User: The bacterial small ribosomal subunit protein uS8 presents a site where exposed hydrophobic side chains lie among loop backbone groups and charges of both signs. How can a helical minibinder of 65 residues cover the greasy parts while satisfying the polar ones?

Target: MDSLSDLLTRIRNGVKSKKREINAPAFRLGIEVVKILKEEGYVKNYKVIDDKKQGILNVTLKYTEDNRSVISGLKRVSKPGCRIYCTKDEVPKVLDGLGLAVVSTSRGVMTGRACEEQGAGGEVLCSIW

Starting binder: NARERIVAAVKALRDSGGKYTKKDVEEAMRLLAEFKKTVGDDEEKKQLYDFMERRLESMAYELAQ

Co-folded model of the target and the binder:
């Protein structure tokens, strides 16, 4: 299982179990994805904990007042062995454009909305809704 | 149509950068109720409804804090 798939699975299981937070090994791409999740309102916060090794990516999960997860679902799109790319004109629309596509571009990791604004394409990492 | 109106409203709240009021969220909730009437057994519409409801409830909760 690749590191991004592992991170997404931990988040998915965490929200399913109604956990306040989850931990995953820290890695550059995972931190960038979680940063976008926080900016887009899907998680409450995140931090990187120095454990004198790789580091720990700690994610504080977000729930509604009646204790339902703000995250409805997550999908790993591009995988080792089956990479998925888009051009600036092919950015996936998640739930009528309300959801989130996360794209790795030559200019960095960004939302599908940012890809359209900047005229960038890249590898479609995951979708969140 | 009801779908287009609620989707546009939720996008506007998202794109406001957090500069929405309780009244803005309440109006979006009203539009959501109108959309709900069209959902029936359509799984795509159920998913869309669930998503928008969770986002609006989260916004309402944050404003009450």
């Amino acid at each position: 299982m690749d590191s991004l798939s592992d991170l997404l699975t931990r988040i998915r299981n965490g929200v399913k179990s109604k956990k306040r937070e989850i931990n995953a090994p820290a890695f550059r791409l995972g931190i960038e994805v979680v940063k976008i999740l926080k900016e887009e309102g899907y998680v409450k916060n995140y931090k990187v904990i120095d454990d004198k090794k790789q580091g720990i990516l700690n994610v504080t999960l977000k729930y509604t007042e009646d204790n339902r997860s703000v995250i409805s679902g997550l999908k790993r799109v591009s995988k080792p062995g089956c990479r998925i790319y888009c051009t600036k004109d092919e950015v996936p629309k998640v739930l009528d454009g309300l959801g989130l596509a996360v794209v790795s571009t030559s200019r960095g990791v960004m939302t599908g909305r940012a890809c359209e604004e900047q005229g960038a394409g890249g590898e479609v990492l995951c979708s969140i809704w | 149509n009801a779908r287009e109106r609620i989707v546009a409203a939720v996008k506007a709240l998202r794109d406001s950068g957090g500069k929405y009021t309780k009244k803005d969220v309440e109006e979006a909730m009203r539009l959501l109720a109108e959309f709900k009437k069209t959902v029936g057994d359509d799984e795509e519409k159920k998913q869309l409804y669930d998503f928008m409801e969770r986002r609006l409830e989260s916004m309402a909760y944050e404003l009450a804090q």

Advisor: The binder meets that surface with helices 1 and 3. Each round changes the baseline, the best design so far, and is compared with it. All structures and outcomes here come from computation, not from experiment.

User: What does changing tyrosine 61 to arginine do?

Advisor: Computed binding stays about level, so the baseline stands. On helix 3, Tyr61 rests against the target's Glu65. Arginine keeps that contact and adds hydrogen bonds to the backbone of target Tyr63 and Thr64, without evident benefit.

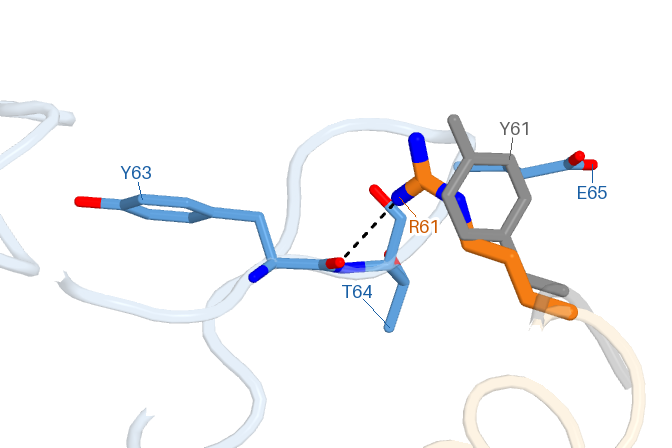
Tyrosine 61 to arginine, with the old side chain gray, the new one orange, and target Tyr63, Thr64 and Glu65 blue. Each close-up shows one of several predicted models, with close polar atoms joined by dashes; the description keeps to bonds found in a majority of the models.

User: And arginine 5 to lysine with phenylalanine 51 to tyrosine?

Advisor: Predicted binding is stronger, and both changes enter the baseline. Position 5 makes no lasting target contact either way. On helix 3, Phe51 nestles among target Tyr42, Leu95, Leu98 and Trp129. Tyrosine stays there and adds hydrogen bonds to Tyr42 and the Leu98 backbone, a plausible source of the gain, though this round cannot separate the changes.

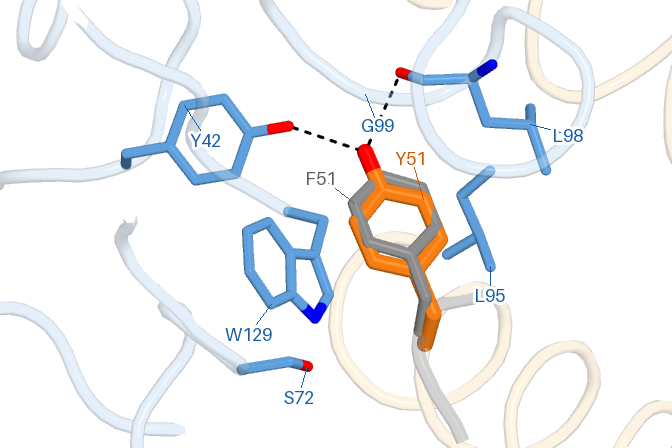
Phenylalanine 51 to tyrosine, among target Tyr42, Leu95, Leu98 and Trp129.

User: What about glutamate 57 to serine?

Advisor: Computed binding goes up, and serine is carried forward. Both side chains touch target Thr64 from helix 3. Elsewhere, binder Arg14 settles against target Arg113, while binder Asp50 loses its salt bridge to target Arg68. These contacts don't clearly explain the gain.

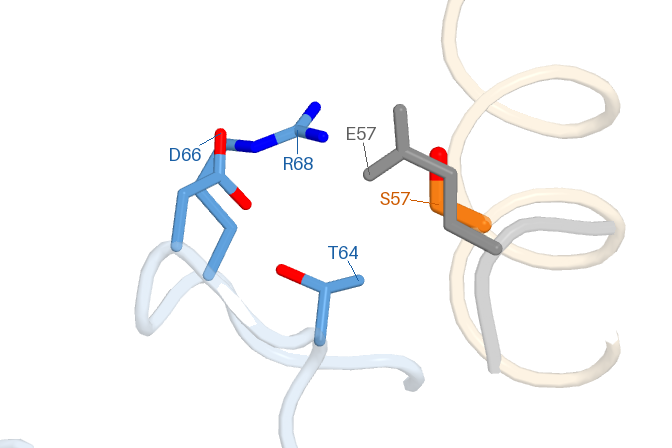
Glutamate 57 to serine, near target Thr64, Asp66 and Arg68.

User: Aspartate 15 to arginine, with glutamate 53 to methionine?

Advisor: Predicted binding is much weaker, and neither is kept. Asp15 on helix 1 forms a salt bridge with target Arg113, as Glu53 on helix 3 does with target Arg68. Arg15 instead puts positive beside positive, and Met53 finds no steady partner. Lost charge pairing probably hurts, despite new salt bridges elsewhere.

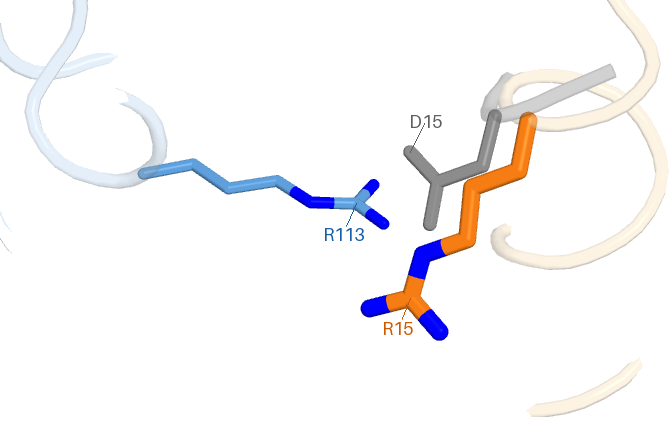
Aspartate 15 to arginine, beside target Arg113.

User: How does tyrosine 51 to isoleucine fare?

Advisor: Computed binding goes down, so tyrosine stays. Isoleucine reaches only target Trp129, giving up the hydrogen bonds and the packing against Tyr42, Leu95 and Leu98. A shorter, branched hydrophobe seems unable to span this pocket.

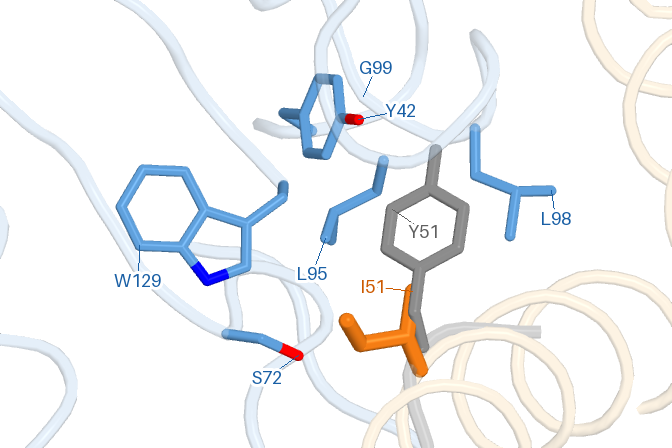
Tyrosine 51 to isoleucine, among target Tyr42, Leu95, Leu98 and Trp129.

User: And lysine 11 to tyrosine?

Advisor: Predicted binding is far weaker, and the change is dropped. From helix 1, Lys11 lies along target Gly97 and Leu98 and hydrogen-bonds to the Asp96 backbone. Tyrosine keeps the packing but bonds to the Gly97 backbone instead. That modest shift hardly explains so large a loss.

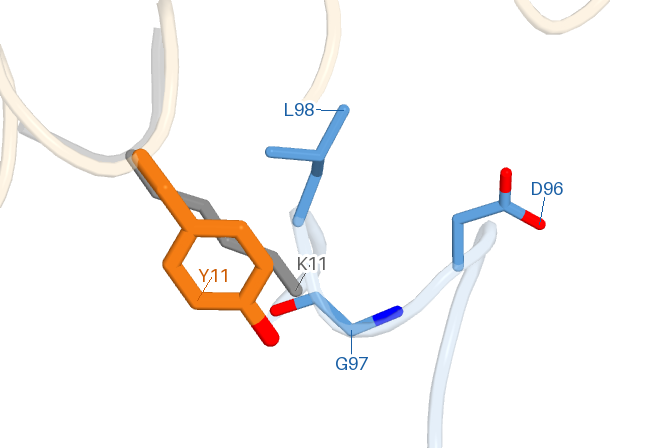
Lysine 11 to tyrosine, beside target Asp96, Gly97 and Leu98.

User: What comes of aspartate 15 to tyrosine plus serine 57 to asparagine?

Advisor: Computed binding goes down sharply, leaving the baseline as it is. Tyr15 touches target Arg113 but cannot replace the salt bridge, while Asn57 leaves target Thr64 and only grazes Arg68. Losing the acid at 15 again accompanies a large drop, though again with a second change.

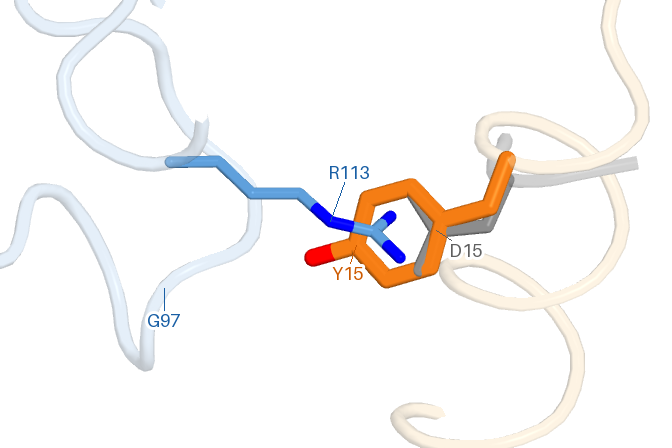
Aspartate 15 to tyrosine, near target Gly97 and Arg113.

User: Glutamine 47 to valine, together with tyrosine 61 to arginine?

Advisor: Predicted binding is essentially unchanged, and neither is adopted. On helix 3, valine loosens glutamine's contact with target Leu95. Arg61 makes its backbone hydrogen bonds again, now with a salt bridge to target Glu65. The effects may cancel, or both may be small.

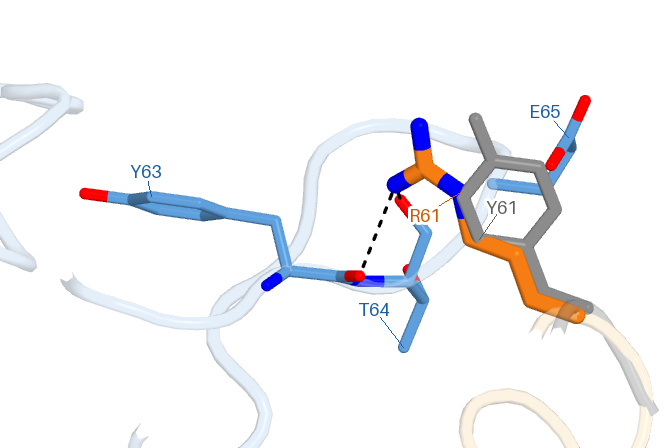
Tyrosine 61 to arginine, beside target Tyr63, Thr64 and Glu65.

User: What about tyrosine 61 to leucine?

Advisor: Computed binding holds steady, and the baseline keeps tyrosine. Where the ring leans on target Glu65, leucine only brushes Tyr63, Thr64 and Glu65, suggesting that the ring contributes little.

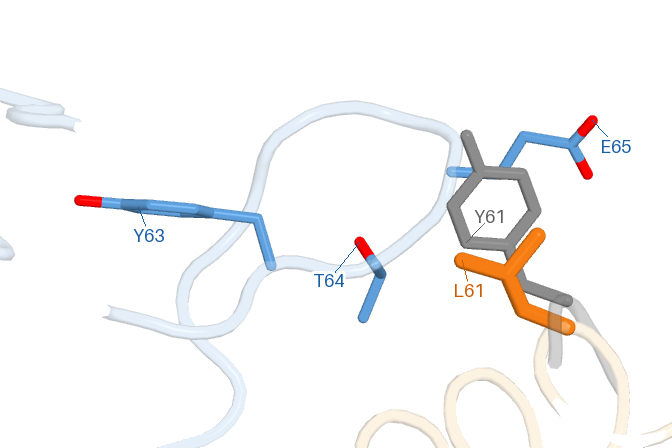
Tyrosine 61 to leucine, beside target Tyr63, Thr64 and Glu65.

User: And changing tyrosine 51 to phenylalanine?

Advisor: Predicted binding is weaker, so Tyr51 remains. Phenylalanine preserves the packing and also touches target Gly99, but cannot hydrogen-bond to Tyr42 or the Leu98 backbone. This isolates the hydroxyl, which apparently helps by satisfying polar groups within a greasy pocket.

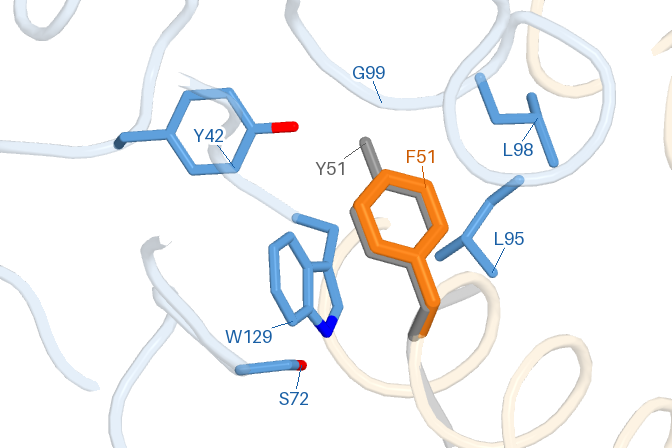
Tyrosine 51 to phenylalanine, among target Tyr42, Leu95, Leu98, Gly99 and Trp129.

User: Lysine 11 to isoleucine, with arginine 55 to tyrosine?

Advisor: Computed binding goes down a long way, and both are discarded. Ile11 loses the bond to the target's Asp96 backbone and scarcely reaches Gly97 and Leu98. On helix 3, Tyr55 retains arginine's bond to the target's Glu40 backbone and still touches Tyr42, but no longer hydrogen-bonds to it. Either loss could matter.

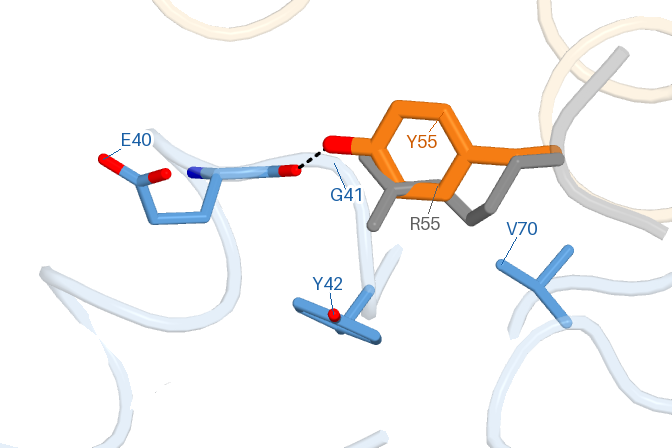
Arginine 55 to tyrosine, near target Glu40, Gly41, Tyr42 and Val70.

User: How about arginine 14 to histidine and glutamate 62 to tyrosine?

Advisor: The pair makes predicted binding weaker and is set aside. On helix 1, His14 keeps the bond to the target's Leu98 backbone but loses contact with Gly97 and Arg113. Near the end of helix 3, Tyr62 trades a salt bridge with target Lys62 for packing against Lys44 and Lys62 and a bond to the Tyr63 backbone. The cost cannot be assigned to either alone.

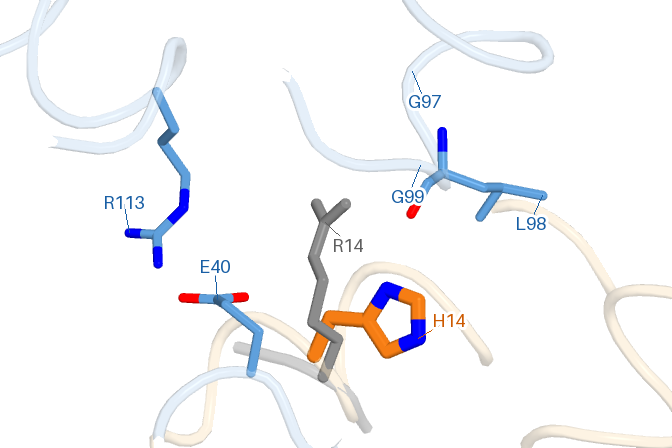
Arginine 14 to histidine, near target Gly97, Leu98 and Arg113.

User: Tyrosine 51 to histidine, plus serine 57 to threonine?

Advisor: Predicted binding is much weaker, so the baseline stands. Threonine touches target Thor64 as serine does. His51 contacts the same pocket residues as tyrosine but without its hydrogen bonds, which probably contributes, though threonine may share the blame.

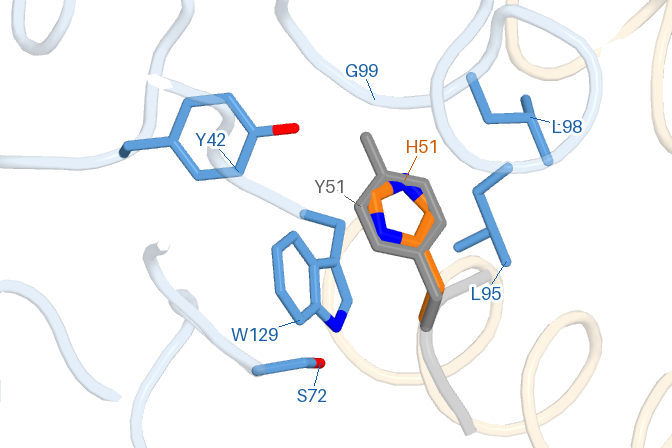
Tyrosine 51 to histidine, among target Tyr42, Leu95, Leu98 and Trp129.

User: What of tyrosine 51 to glutamine with arginine 54 to histidine?

Advisor: Computed binding goes down steeply, and neither survives. Gln51 hydrogen-bonds to target Ser72 but lets go of Tyr42 and Leu98. His54, on helix 3, bonds to target Arg68 in place of the Ser69 backbone. Binder Val7 and Arg14 also lose target Leu98 while binder Arg55 gains it, suggesting a wider rearrangement.

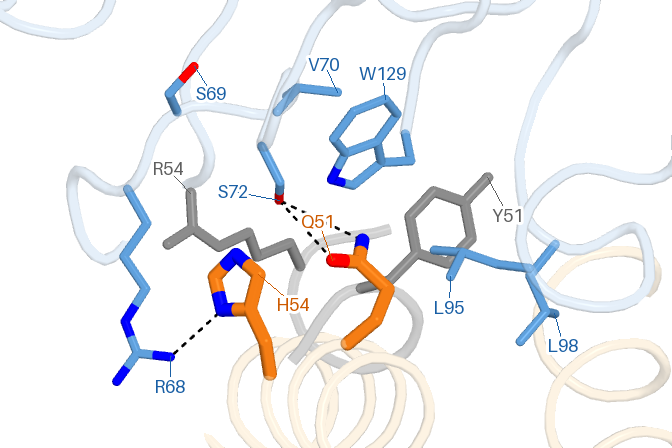
Tyrosine 51 to glutamine and arginine 54 to histidine, with target Arg68, Ser69, Ser72, Leu98 and Trp129.

User: And lysine 22 to methionine with tyrosine 61 to leucine?

Advisor: There is little difference in predicted binding, so neither is kept. Position 22, on helix 2, has no stable target contact with either side chain, and Leu61 rests on target Glu65 as tyrosine does.

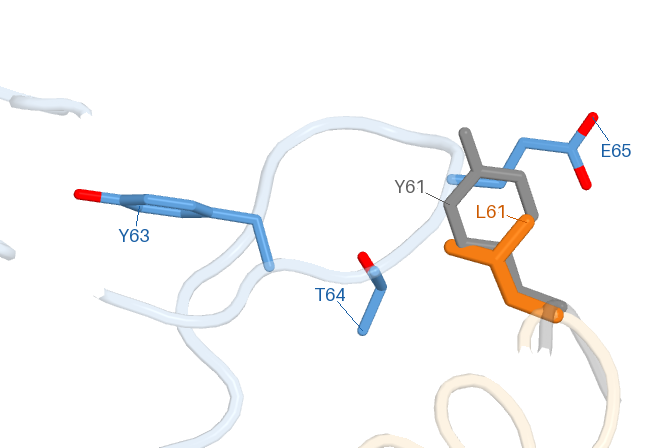
Tyrosine 61 to leucine, near target Tyr63, Thr64 and Glu65.

User: Lysine 11 to glutamate, with arginine 54 to leucine?

Advisor: Computed binding goes down, and the baseline is unchanged. Glu11 retains only the contact with target Leu98. Leu54 lies against target Arg68, Ser69 and Val70, removing a close pairing of positive charges. Both positions lose hydrogen bonds to the target's backbone, which may outweigh that relief.

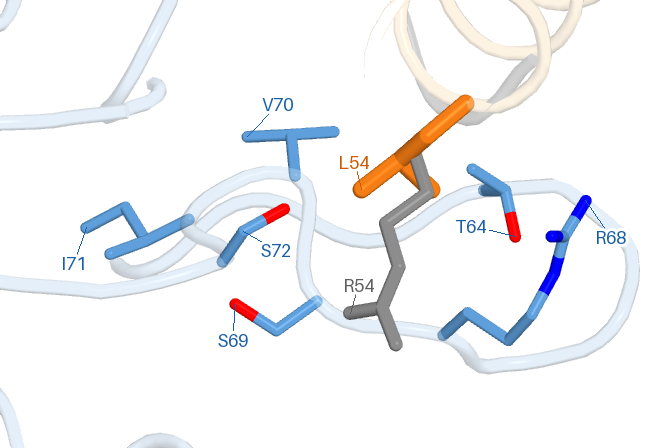
Arginine 54 to leucine, beside target Arg68, Ser69 and Val70.

User: What about arginine 14 to glutamine with tyrosine 61 to leucine?

Advisor: Predicted binding is stronger, and both join the baseline. Gln14 keeps the bond to the target's Leu98 backbone, loses the one to Gly97, and no longer puts a positive charge beside Arg113. Leu61 still touches target Glu65, while binder Lys11 releases target Asp96 and Gly97. Since Leu61 alone makes little difference, glutamine is the likelier cause, perhaps through reduced repulsion. Histidine should offer similar relief, but its shape or its accompanying change may mask that.

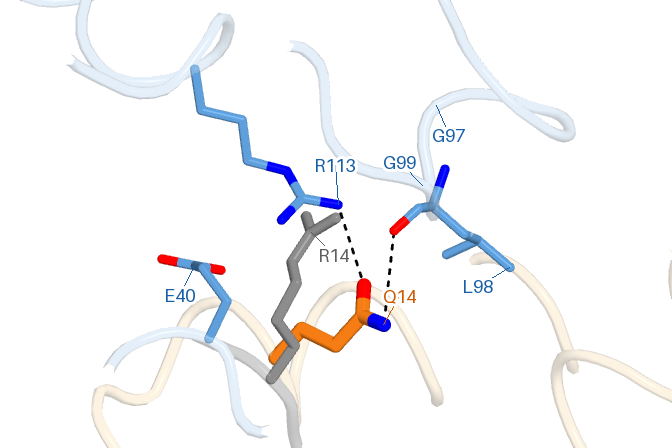
Arginine 14 to glutamine, near target Gly97, Leu98 and Arg113.

User: Which design comes out best overall?

Advisor: This latest baseline, whose predicted binding is far stronger than the starting binder's. It carries Lys5, Gln14, Tyr51, Ser57 and Leu61.

Final binder: NAREKIVAAVKALQDSGGKYTKKDVEEAMRLLAEFKKTVGDDEEKKQLYDYMERRLSSMALELAQ

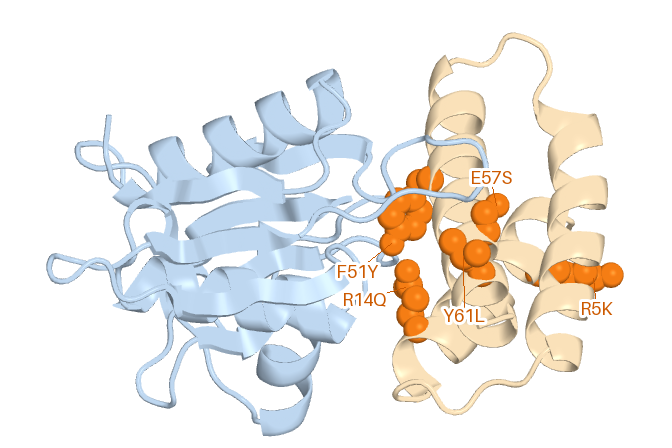
The final complex, with the target pale blue, the binder pale orange, and side chains that differ from the start as orange spheres.

User: So what does this target want from a binder?

Advisor: Most clearly, the predictions favor tyrosine at 51, its ring packed among target Tyr42, Leu95, Leu98 and Trp129 and its hydroxyl hydrogen-bonded. Binder Val7, Val10 and Met52 add hydrophobic cover over target Leu98, though they go untested.

Around that core, the favored design pairs charges: binder Asp15 with target Arg113, binder Asp50 and Glu53 with target Arg68, binder Glu62 with target Lys62, and binder Arg3 with target Asp96. Neutral Gln14, along with Arg54 and Arg55, hydrogen-bonds to the target's backbone. Where these positions are varied, the evidence comes from paired changes and is less certain. The predictions also prefer serine at 57 and lysine at 11, although the final contacts explain neither well. Position 61 tolerates tyrosine, arginine or leucine.

They disfavor removing the ring or hydroxyl at 51, placing tyrosine at 11, and giving up the acids that face the target's basic residues.